# Designing a nanobody against a VOC domain-containing protein

Target, a VOC domain-containing protein from a Marinimicrobia bacterium: MKAPFRKSNHAAVLARDLTAARDFYETVMELELLDSSDEQLVFKTGDSFFYVVHDPDRTGTVLEFSVNDLDAAKDRLLNKGCRIIKWEGKGKDCYLQDPFGMIFNLWEENTEK

Starting nanobody, numbered sequentially along the chain: QVQLQESGGGLVQAGGSLRLSCAASGSLFRYSSYGWYRQAPGKQRELLASITSDGTTNYADSVKDRFTISRDNAKNTVYLQINSLKPEDTAVYYCNSEFKGRVYPDIDYWGQGTQVTVSS

Predicted complex (target, then binder):
């Protein structure tokens, strides 16, 4: 029996211009900025973390699901109509798109002992 | 950004104790995990103890009876109490901070290290 995918409390937007994005999310939406670098911004939003990740080629929202076994989940999703957007391996960006257009990061996290 | 500064090292007689401190800057402290590592010359860096943002601790078997990790969120500081020191504990001790971001790249910072030297 396989554990269900779990919606995490992390989500991201991909953006080309982190300076403009920082101004918007921090000043207009008044989100709490926790960290910034040339690669990403990290905001705290209630019980969630919200990221703005630099991507020169792509914009859009990236949701995230956690699984107990990244490779098994990848194979299952590909067999059921998902496609890989970006796959950098465990502990890094592993983006897929589902058949309905949702882009999501897949993250391995074993919450059972 | 997180910057880490270790302190509290030095020369100590065998059987003695030291309290190492890792002062962290930035807003990620209370959401980050911290680890203490050591590295002797010619050896690989060794994880000794870790503490999660909610206070869960873990220890390497080699030190679990002698070392205690703790954190003080009000002072943005992580501590390693190292007791019953032996000459083989001589090493540079490093603090590491890890924010487990779900989106690459990881946020992973290291301090410059503090030397612990245990005389026989």

Every structure here is computed, and every binding outcome is a prediction drawn from those structures rather than a measurement.

## V103→F

Problem: The binder's V103, in CDR3, touches only target Y51. What is the expected affinity change for the V103→F variant?

Solution: An increase, making this variant the current lead, the design that later swaps build on. F103 keeps Y51 and adds target H10, A11, A12, V53, V62, Y95 and N105. The ring probably fills a largely hydrophobic pocket that valine leaves open.

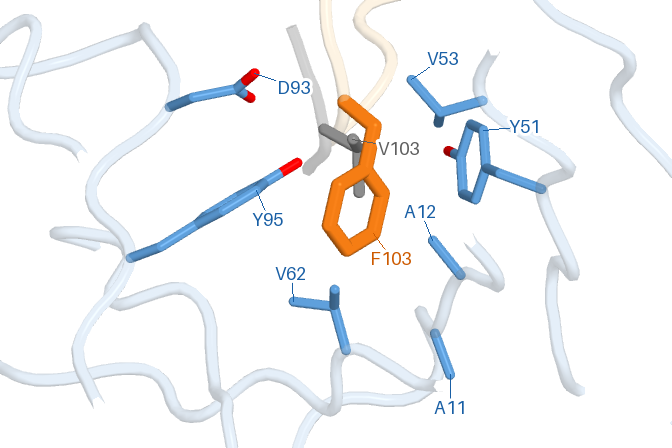
V103→F near target A12, Y51 and Y95, with the old side chain gray, the new one orange and target residues blue. Dashes in these pictures mark polar contacts in a single prediction; the text follows the consensus of the predictions, so the two can differ.

## K100→Q and R102→H

Problem: Binder K100 has no steady contact, while R102 lies against target H10 and W107 and forms salt bridges with E64 and E109. Do K100→Q and R102→H give the target a stronger predicted partner?

Solution: Yes, a stronger partner, and both swaps stay. Q100 rests on target W107. H102 gives up the salt bridges but hydrogen-bonds to E64 and W107, and its backbone to N105. A close polar fit may matter more here than charge, though either swap could be responsible.

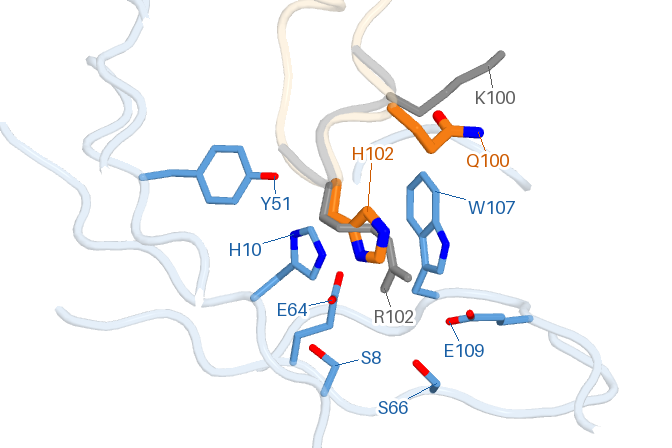
K100→Q and R102→H near target H10, E64 and W107.

## G101→A and P105→D

Problem: Binder G101 grazes target Y51 and W107, and P105 sits against E39 and Q40. Do G101→A and P105→D improve predicted binding, or are they a liability?

Solution: They improve it and join the current lead. A101 also brushes target Q40, D105 keeps proline's backbone hydrogen bond to Q40, and binder Y104 settles against E39 and Q40. The loop may sit better, but neither swap can be credited alone.

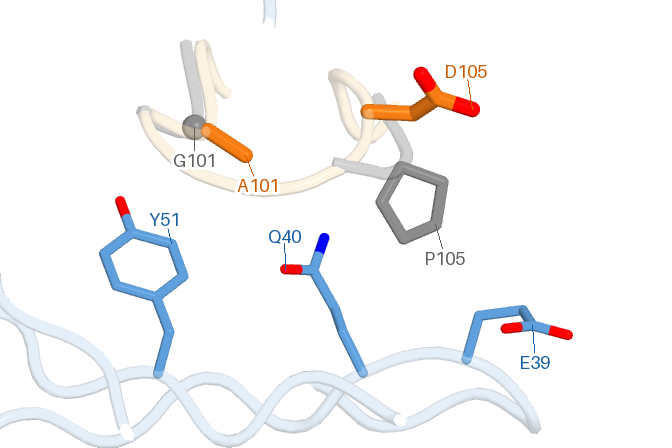
G101→A and P105→D near target E39, Q40 and Y51.

## L28→W

Problem: Binder L28, in CDR1, lies against target L34 and D35. With L28→W, is the binder predicted to become less sticky?

Solution: Yes, much less sticky. W28 keeps both contacts and reaches target V42, but binder H102 and Y104 lose backbone hydrogen bonds to target N105 and D93. The bulky ring may shift how CDR3 sits.

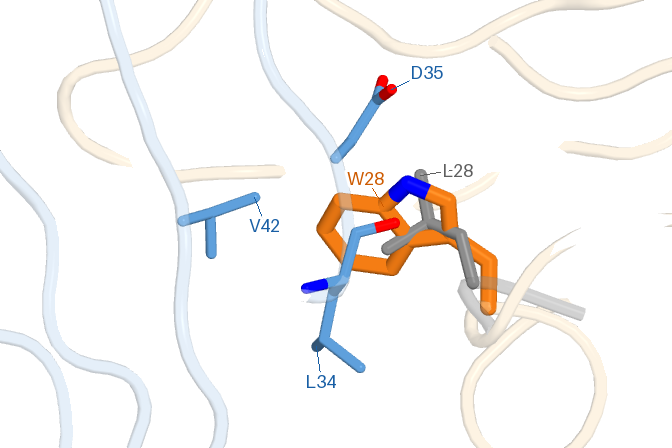
L28→W beside target L34, D35 and V42.

## F103→Y and I107→K

Problem: Binder F103 occupies the pocket by target Y51 and Y95, and I107 touches D35. Do F103→Y and I107→K bring about stronger modelled binding?

Solution: No, binding weakens. Y103 hydrogen-bonds to the target backbone at H10, V62 and L63, while K107 forms a salt bridge with D35 and a hydrogen bond to Q40. These bonds may not repay the cost of stripping water from the polar groups, though the swaps cannot be judged separately.

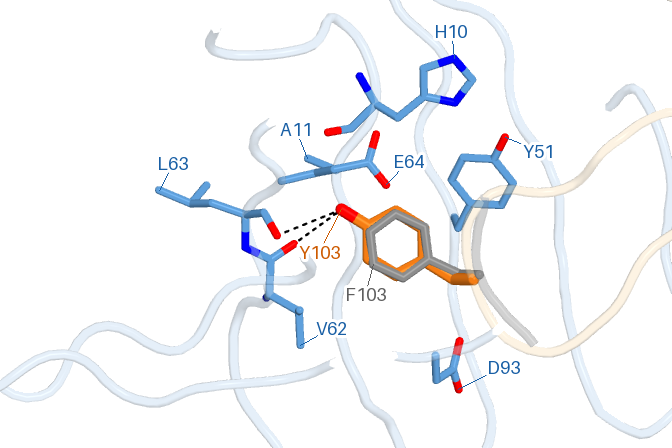
F103→Y near target H10, V62 and L63.

## A101→G and Y109→F

Problem: Binder A101 brushes target Q40, Y51 and W107, and Y109 hydrogen-bonds to D35. Would A101→G and Y109→F leave the binder binding any differently in the model?

Solution: Yes, far more weakly. G101 no longer reaches target Q40, and F109, lacking a hydroxyl, has no steady contact. The lost bond to D35, a floppier loop, or both could account for the drop.

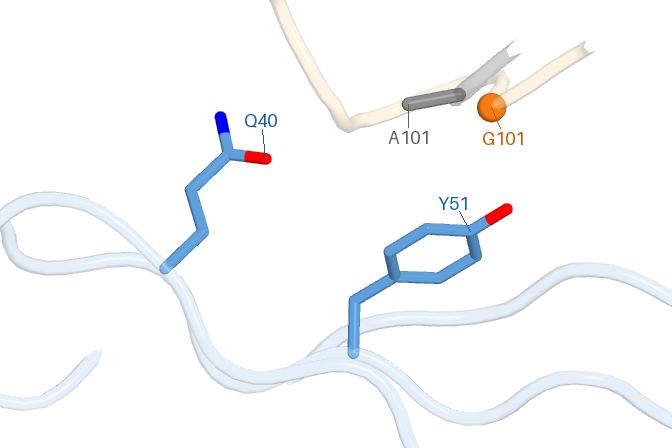
A101→G near target Q40 and Y51.

## F99→Y and Y104→F

Problem: Binder F99 rests on target V42 and F49. Binder Y104 meets E39 and Q40, and its backbone hydrogen-bonds to D93. What affinity change is expected from F99→Y with Y104→F?

Solution: A decrease. Y99 adds a hydrogen bond to target Y51, while binder H102 loses its backbone bond to that residue. F104 gains target V53 but drops the D93 bond. Either swap may disturb the loop's hydrogen bonding.

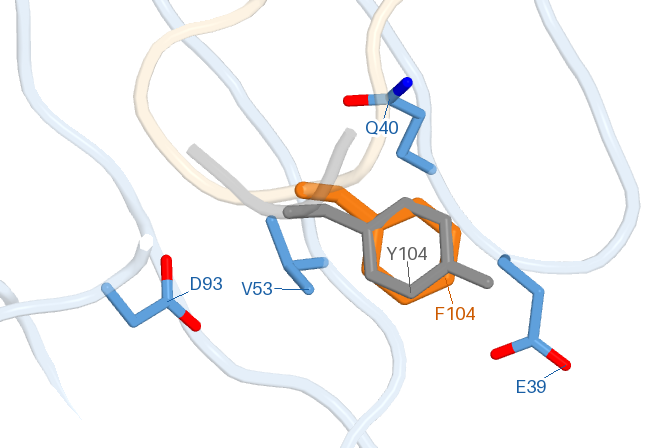
Y104→F near target E39, Q40, V53 and D93.

## L28→A and Y104→F

Problem: Binder L28 touches target L34 and D35, while Y104 contacts E39, Q40 and D93. Do L28→A and Y104→F make a stronger predicted partner than the current lead?

Solution: No, a weaker one. A28 keeps only target L34, and F104 trades E39 and D93 for V53. Both variants carrying Y104→F lose the D93 bond and fall behind, which hints that tyrosine is preferred, although neither isolates it.

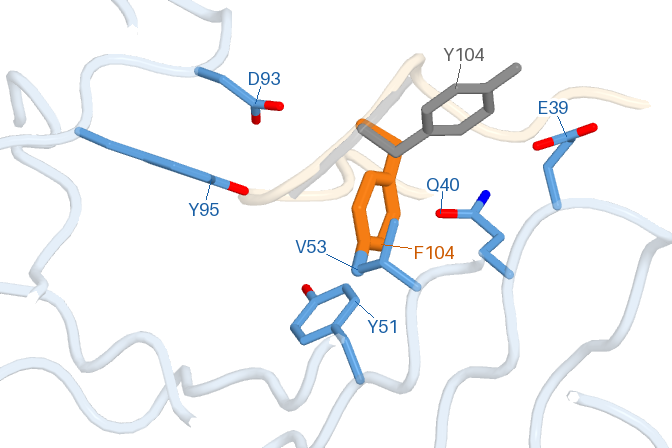
Y104→F near target Q40, V53 and D93.

## F99→G and F103→I

Problem: Binder F99 covers target V42 and F49, and F103 sits in the pocket by Y51 and Y95. Are F99→G and F103→I predicted to help binding or to harm it?

Solution: They harm it severely. The model cannot place this variant reliably, so no new contacts can be read. Removing both rings plausibly strips away much of the hydrophobic anchoring.

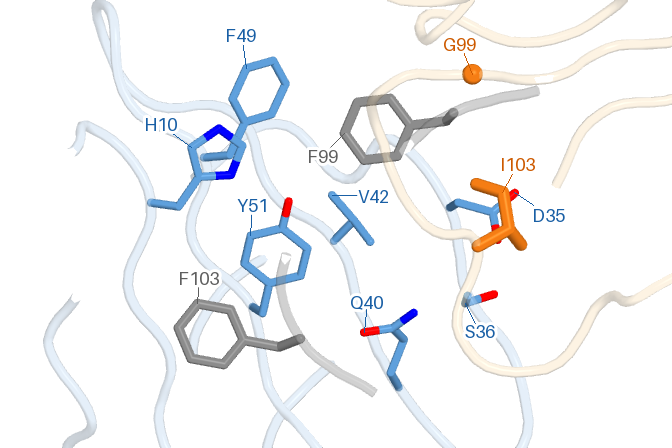
F99→G and F103→I laid onto the current lead's pose, near target V42, F49 and Y51.

## Y31→T

Problem: Binder Y31, in CDR1, spans target L34, K44 and F49. Does Y31→T make the binder less sticky in the prediction?

Solution: Yes, far less sticky. T31 touches only target F49. Threonine seems too short to replace a ring that lies across both hydrophobic side chains and the lysine.

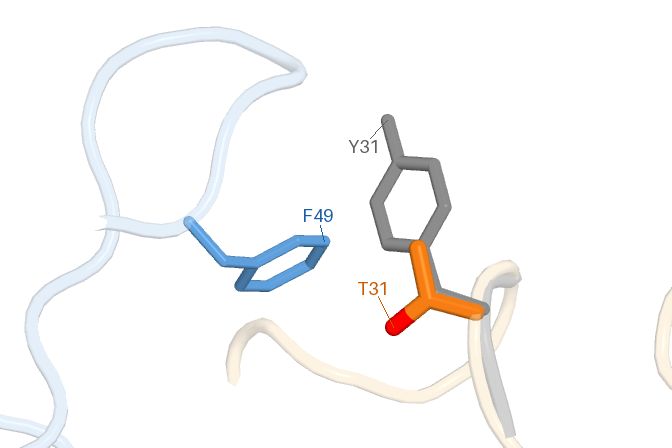
Y31→T beside target F49, with the earlier binder laid onto the new pose.

## L28→Y

Problem: Binder L28 meets target L34 and D35. Does L28→Y bring about stronger predicted binding than that of the current lead?

Solution: No, binding weakens sharply. Y28 touches only target L34, binder S27 loses L34, and binder Y104 loses its D93 bond. As with tryptophan, a large ring seems a poor fit for this strand.

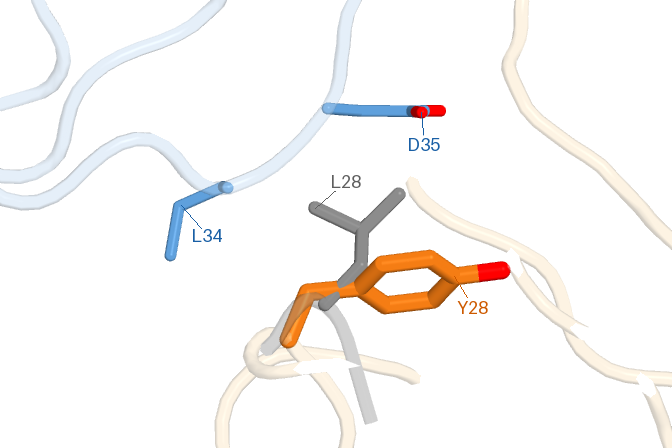
L28→Y beside target L34 and D35.

## F99→R

Problem: Binder F99 lies on the hydrophobic pair of target V42 and F49. Would F99→R change how the binder is expected to bind?

Solution: Yes, it binds much more weakly. R99 leaves that patch for a salt bridge with target D35, and binder H102 loses its backbone bonds to target Y51 and N105. An ion pair apparently cannot replace the ring's hydrophobic contact.

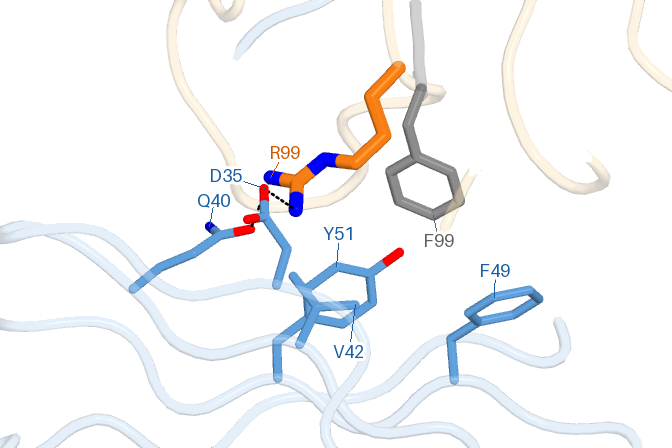
F99→R near target D35, V42 and F49.

## F103→P

Problem: Binder F103 reaches across its pocket, from target H10 to V62 and Y95. What is the expected affinity change for F103→P?

Solution: A large decrease. P103 touches only target A12 and Y51. Like the original valine, proline probably leaves the pocket underfilled, and it also constrains the backbone.

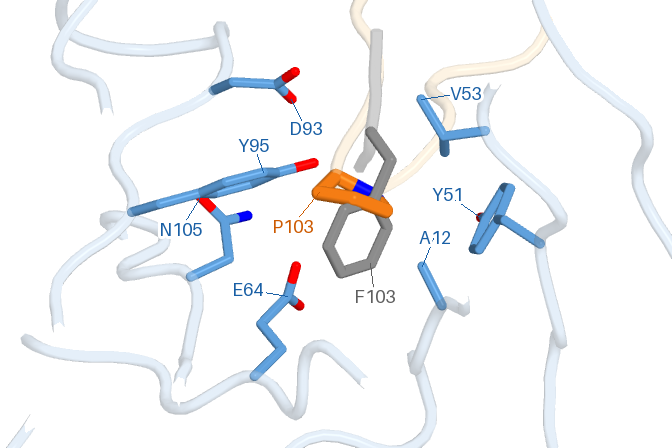
F103→P near target A12, Y51 and Y95.

## A101→I and H102→S

Problem: Binder A101 lightly meets target Q40, Y51 and W107, while H102 sits among H10, Y51, E64 and W107. Do A101→I and H102→S give the target a stronger predicted partner?

Solution: No, a far weaker one, with no dependable placement on the target. Isoleucine may crowd the loop, or serine may be too short to reach histidine's partners, but there are no contacts to settle it.

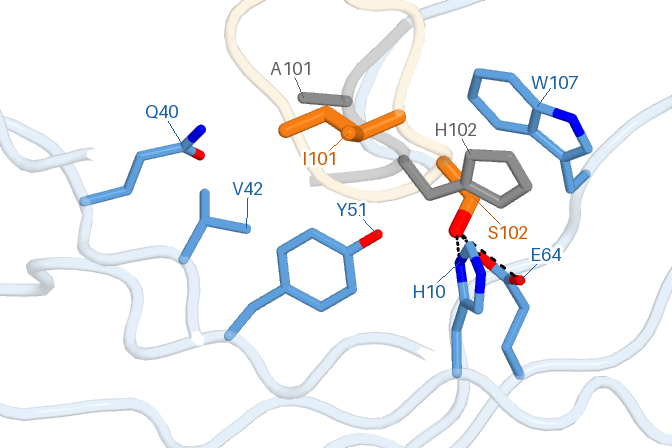
A101→I and H102→S with target H10, Y51, E64 and W107.

## Y34→V

Problem: Binder Y34, in CDR1, makes no steady contact with the target. Does Y34→V improve modelled binding, or is it a liability?

Solution: It improves binding, and this variant becomes the current lead. V34 makes no steady contact either, although binder Q1 gains a hydrogen bond to the backbone of target S36. The contacts hardly explain the gain, which may come indirectly through loop shape.

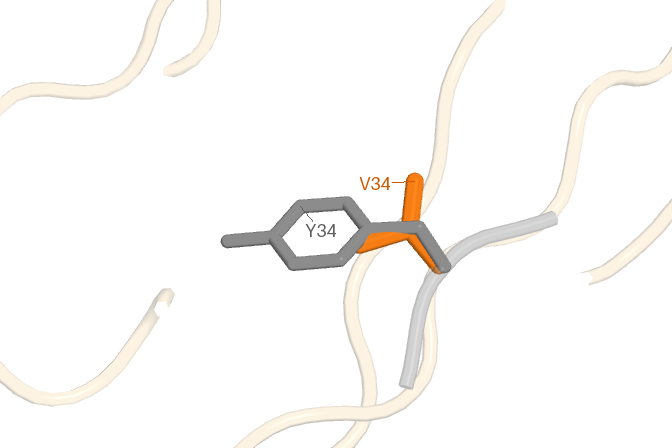
Y34→V, with no target residue close enough to draw.

## F99→T and D105→G

Problem: Binder F99 now touches target V42, F49 and Y51, and the D105 backbone bonds to Q40. With F99→T and D105→G, is the binder predicted to become less sticky?

Solution: Yes, much less sticky. T99 has no steady contact and G105 only grazes target Q40. Uncovering the hydrophobic patch is a likely cause, as with F99→R, but the glycine may contribute.

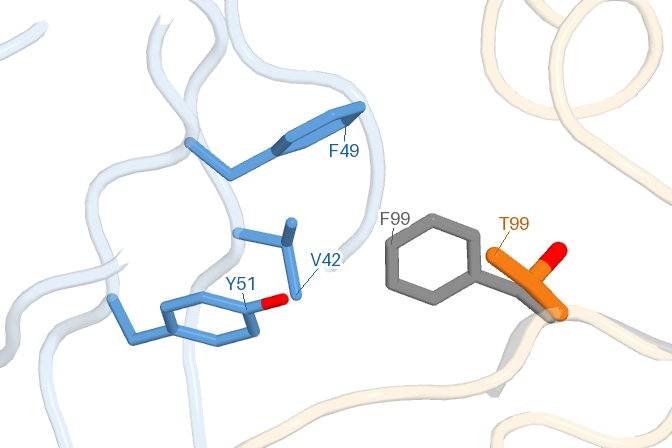
F99→T near target V42, F49 and Y51.

## F103→L

Problem: Binder F103 sits among target H10, A11, A12, Y51, V62, Y95 and N105. Does F103→L bring about stronger computed binding?

Solution: No, binding weakens greatly. L103 touches the same residues and adds a backbone bond to target Y95, while binder H102 loses its backbone bond to target Y51. The contacts alone do not explain so large a drop; a flat ring may fit more snugly than a branched chain.

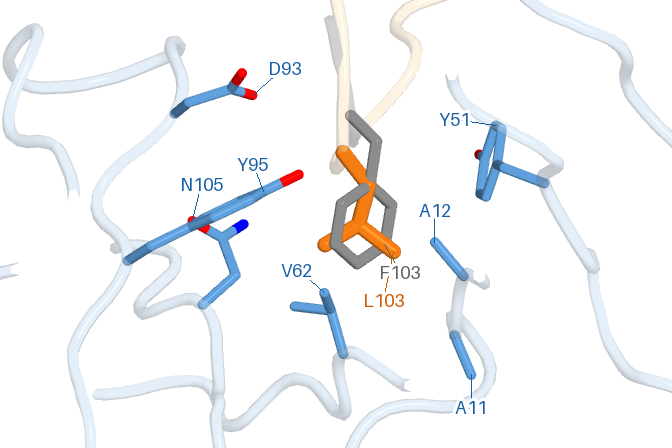
F103→L near target A12, Y51, V62 and Y95.

## L28→Q and I107→V

Problem: Binder L28 touches target L34 and D35 and shares a backbone hydrogen bond with L34, while I107 also rests on D35. Would L28→Q and I107→V alter predicted binding?

Solution: Yes, it becomes far weaker. Q28 keeps both neighbors but loses the backbone bond, and V107 only skims target D35 and Q40. Binder Y104 and D105 also lose their backbone bonds to the target. Either swap could loosen the fit around target D35.

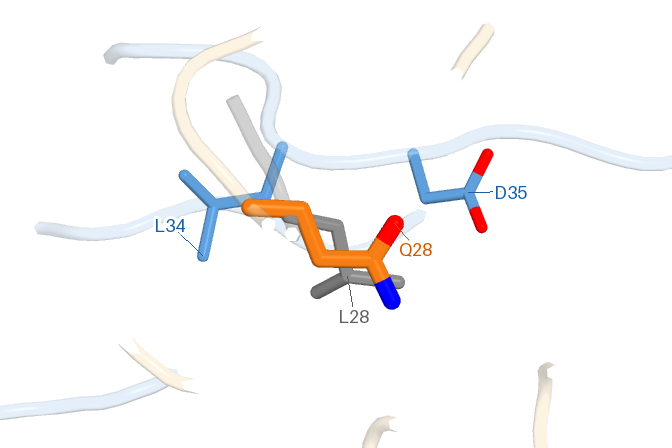
L28→Q beside target L34 and D35.

## What this target wants

The best design carries Y34→V, K100→Q, G101→A, R102→H, V103→F and P105→D, and is predicted to bind far better than the starting nanobody.

Final sequence: QVQLQESGGGLVQAGGSLRLSCAASGSLFRYSSVGWYRQAPGKQRELLASITSDGTTNYADSVKDRFTISRDNAKNTVYLQINSLKPEDTAVYYCNSEFQAHFYDDIDYWGQGTQVTVSS

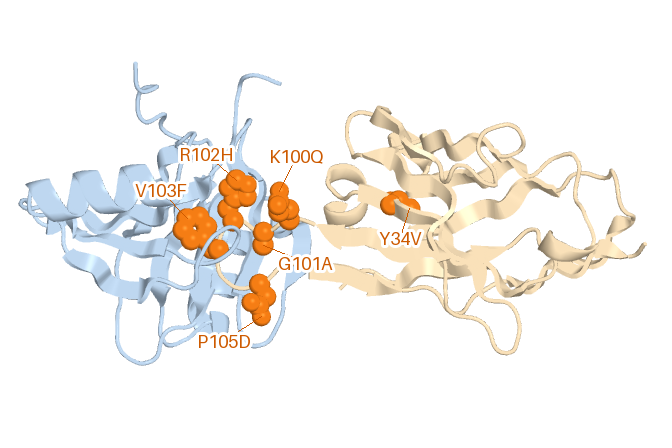
The final complex, with the target pale blue, the binder pale orange and side chains that differ from the start as orange spheres.

The predictions favor an interface anchored by aromatic rings. Binder position 103 wants phenylalanine in the pocket lined by target A12, Y51, V62 and Y95, where valine, proline and leucine all fare worse. Binder F99 covers target V42, F49 and Y51, and binder Y31 spans target L34, K44 and F49. At binder position 28, beside target L34, mid-sized hydrophobic leucine does best.

Around these anchors, the predictions favor binder Q100 and H102 by target W107 and E64, a small A101, Y104 and D105 by target Q40, and I107 and Y109 by target D35. These preferences come from paired swaps and are less certain. Binder V34 appears to help without steady contact.

Avoid shrinking the anchors, putting a large ring at binder position 28, or trading hydrophobic contact for charge. Both variants that add a salt bridge to target D35 are predicted to bind more weakly, so an extra polar bond is no guarantee of a better fit.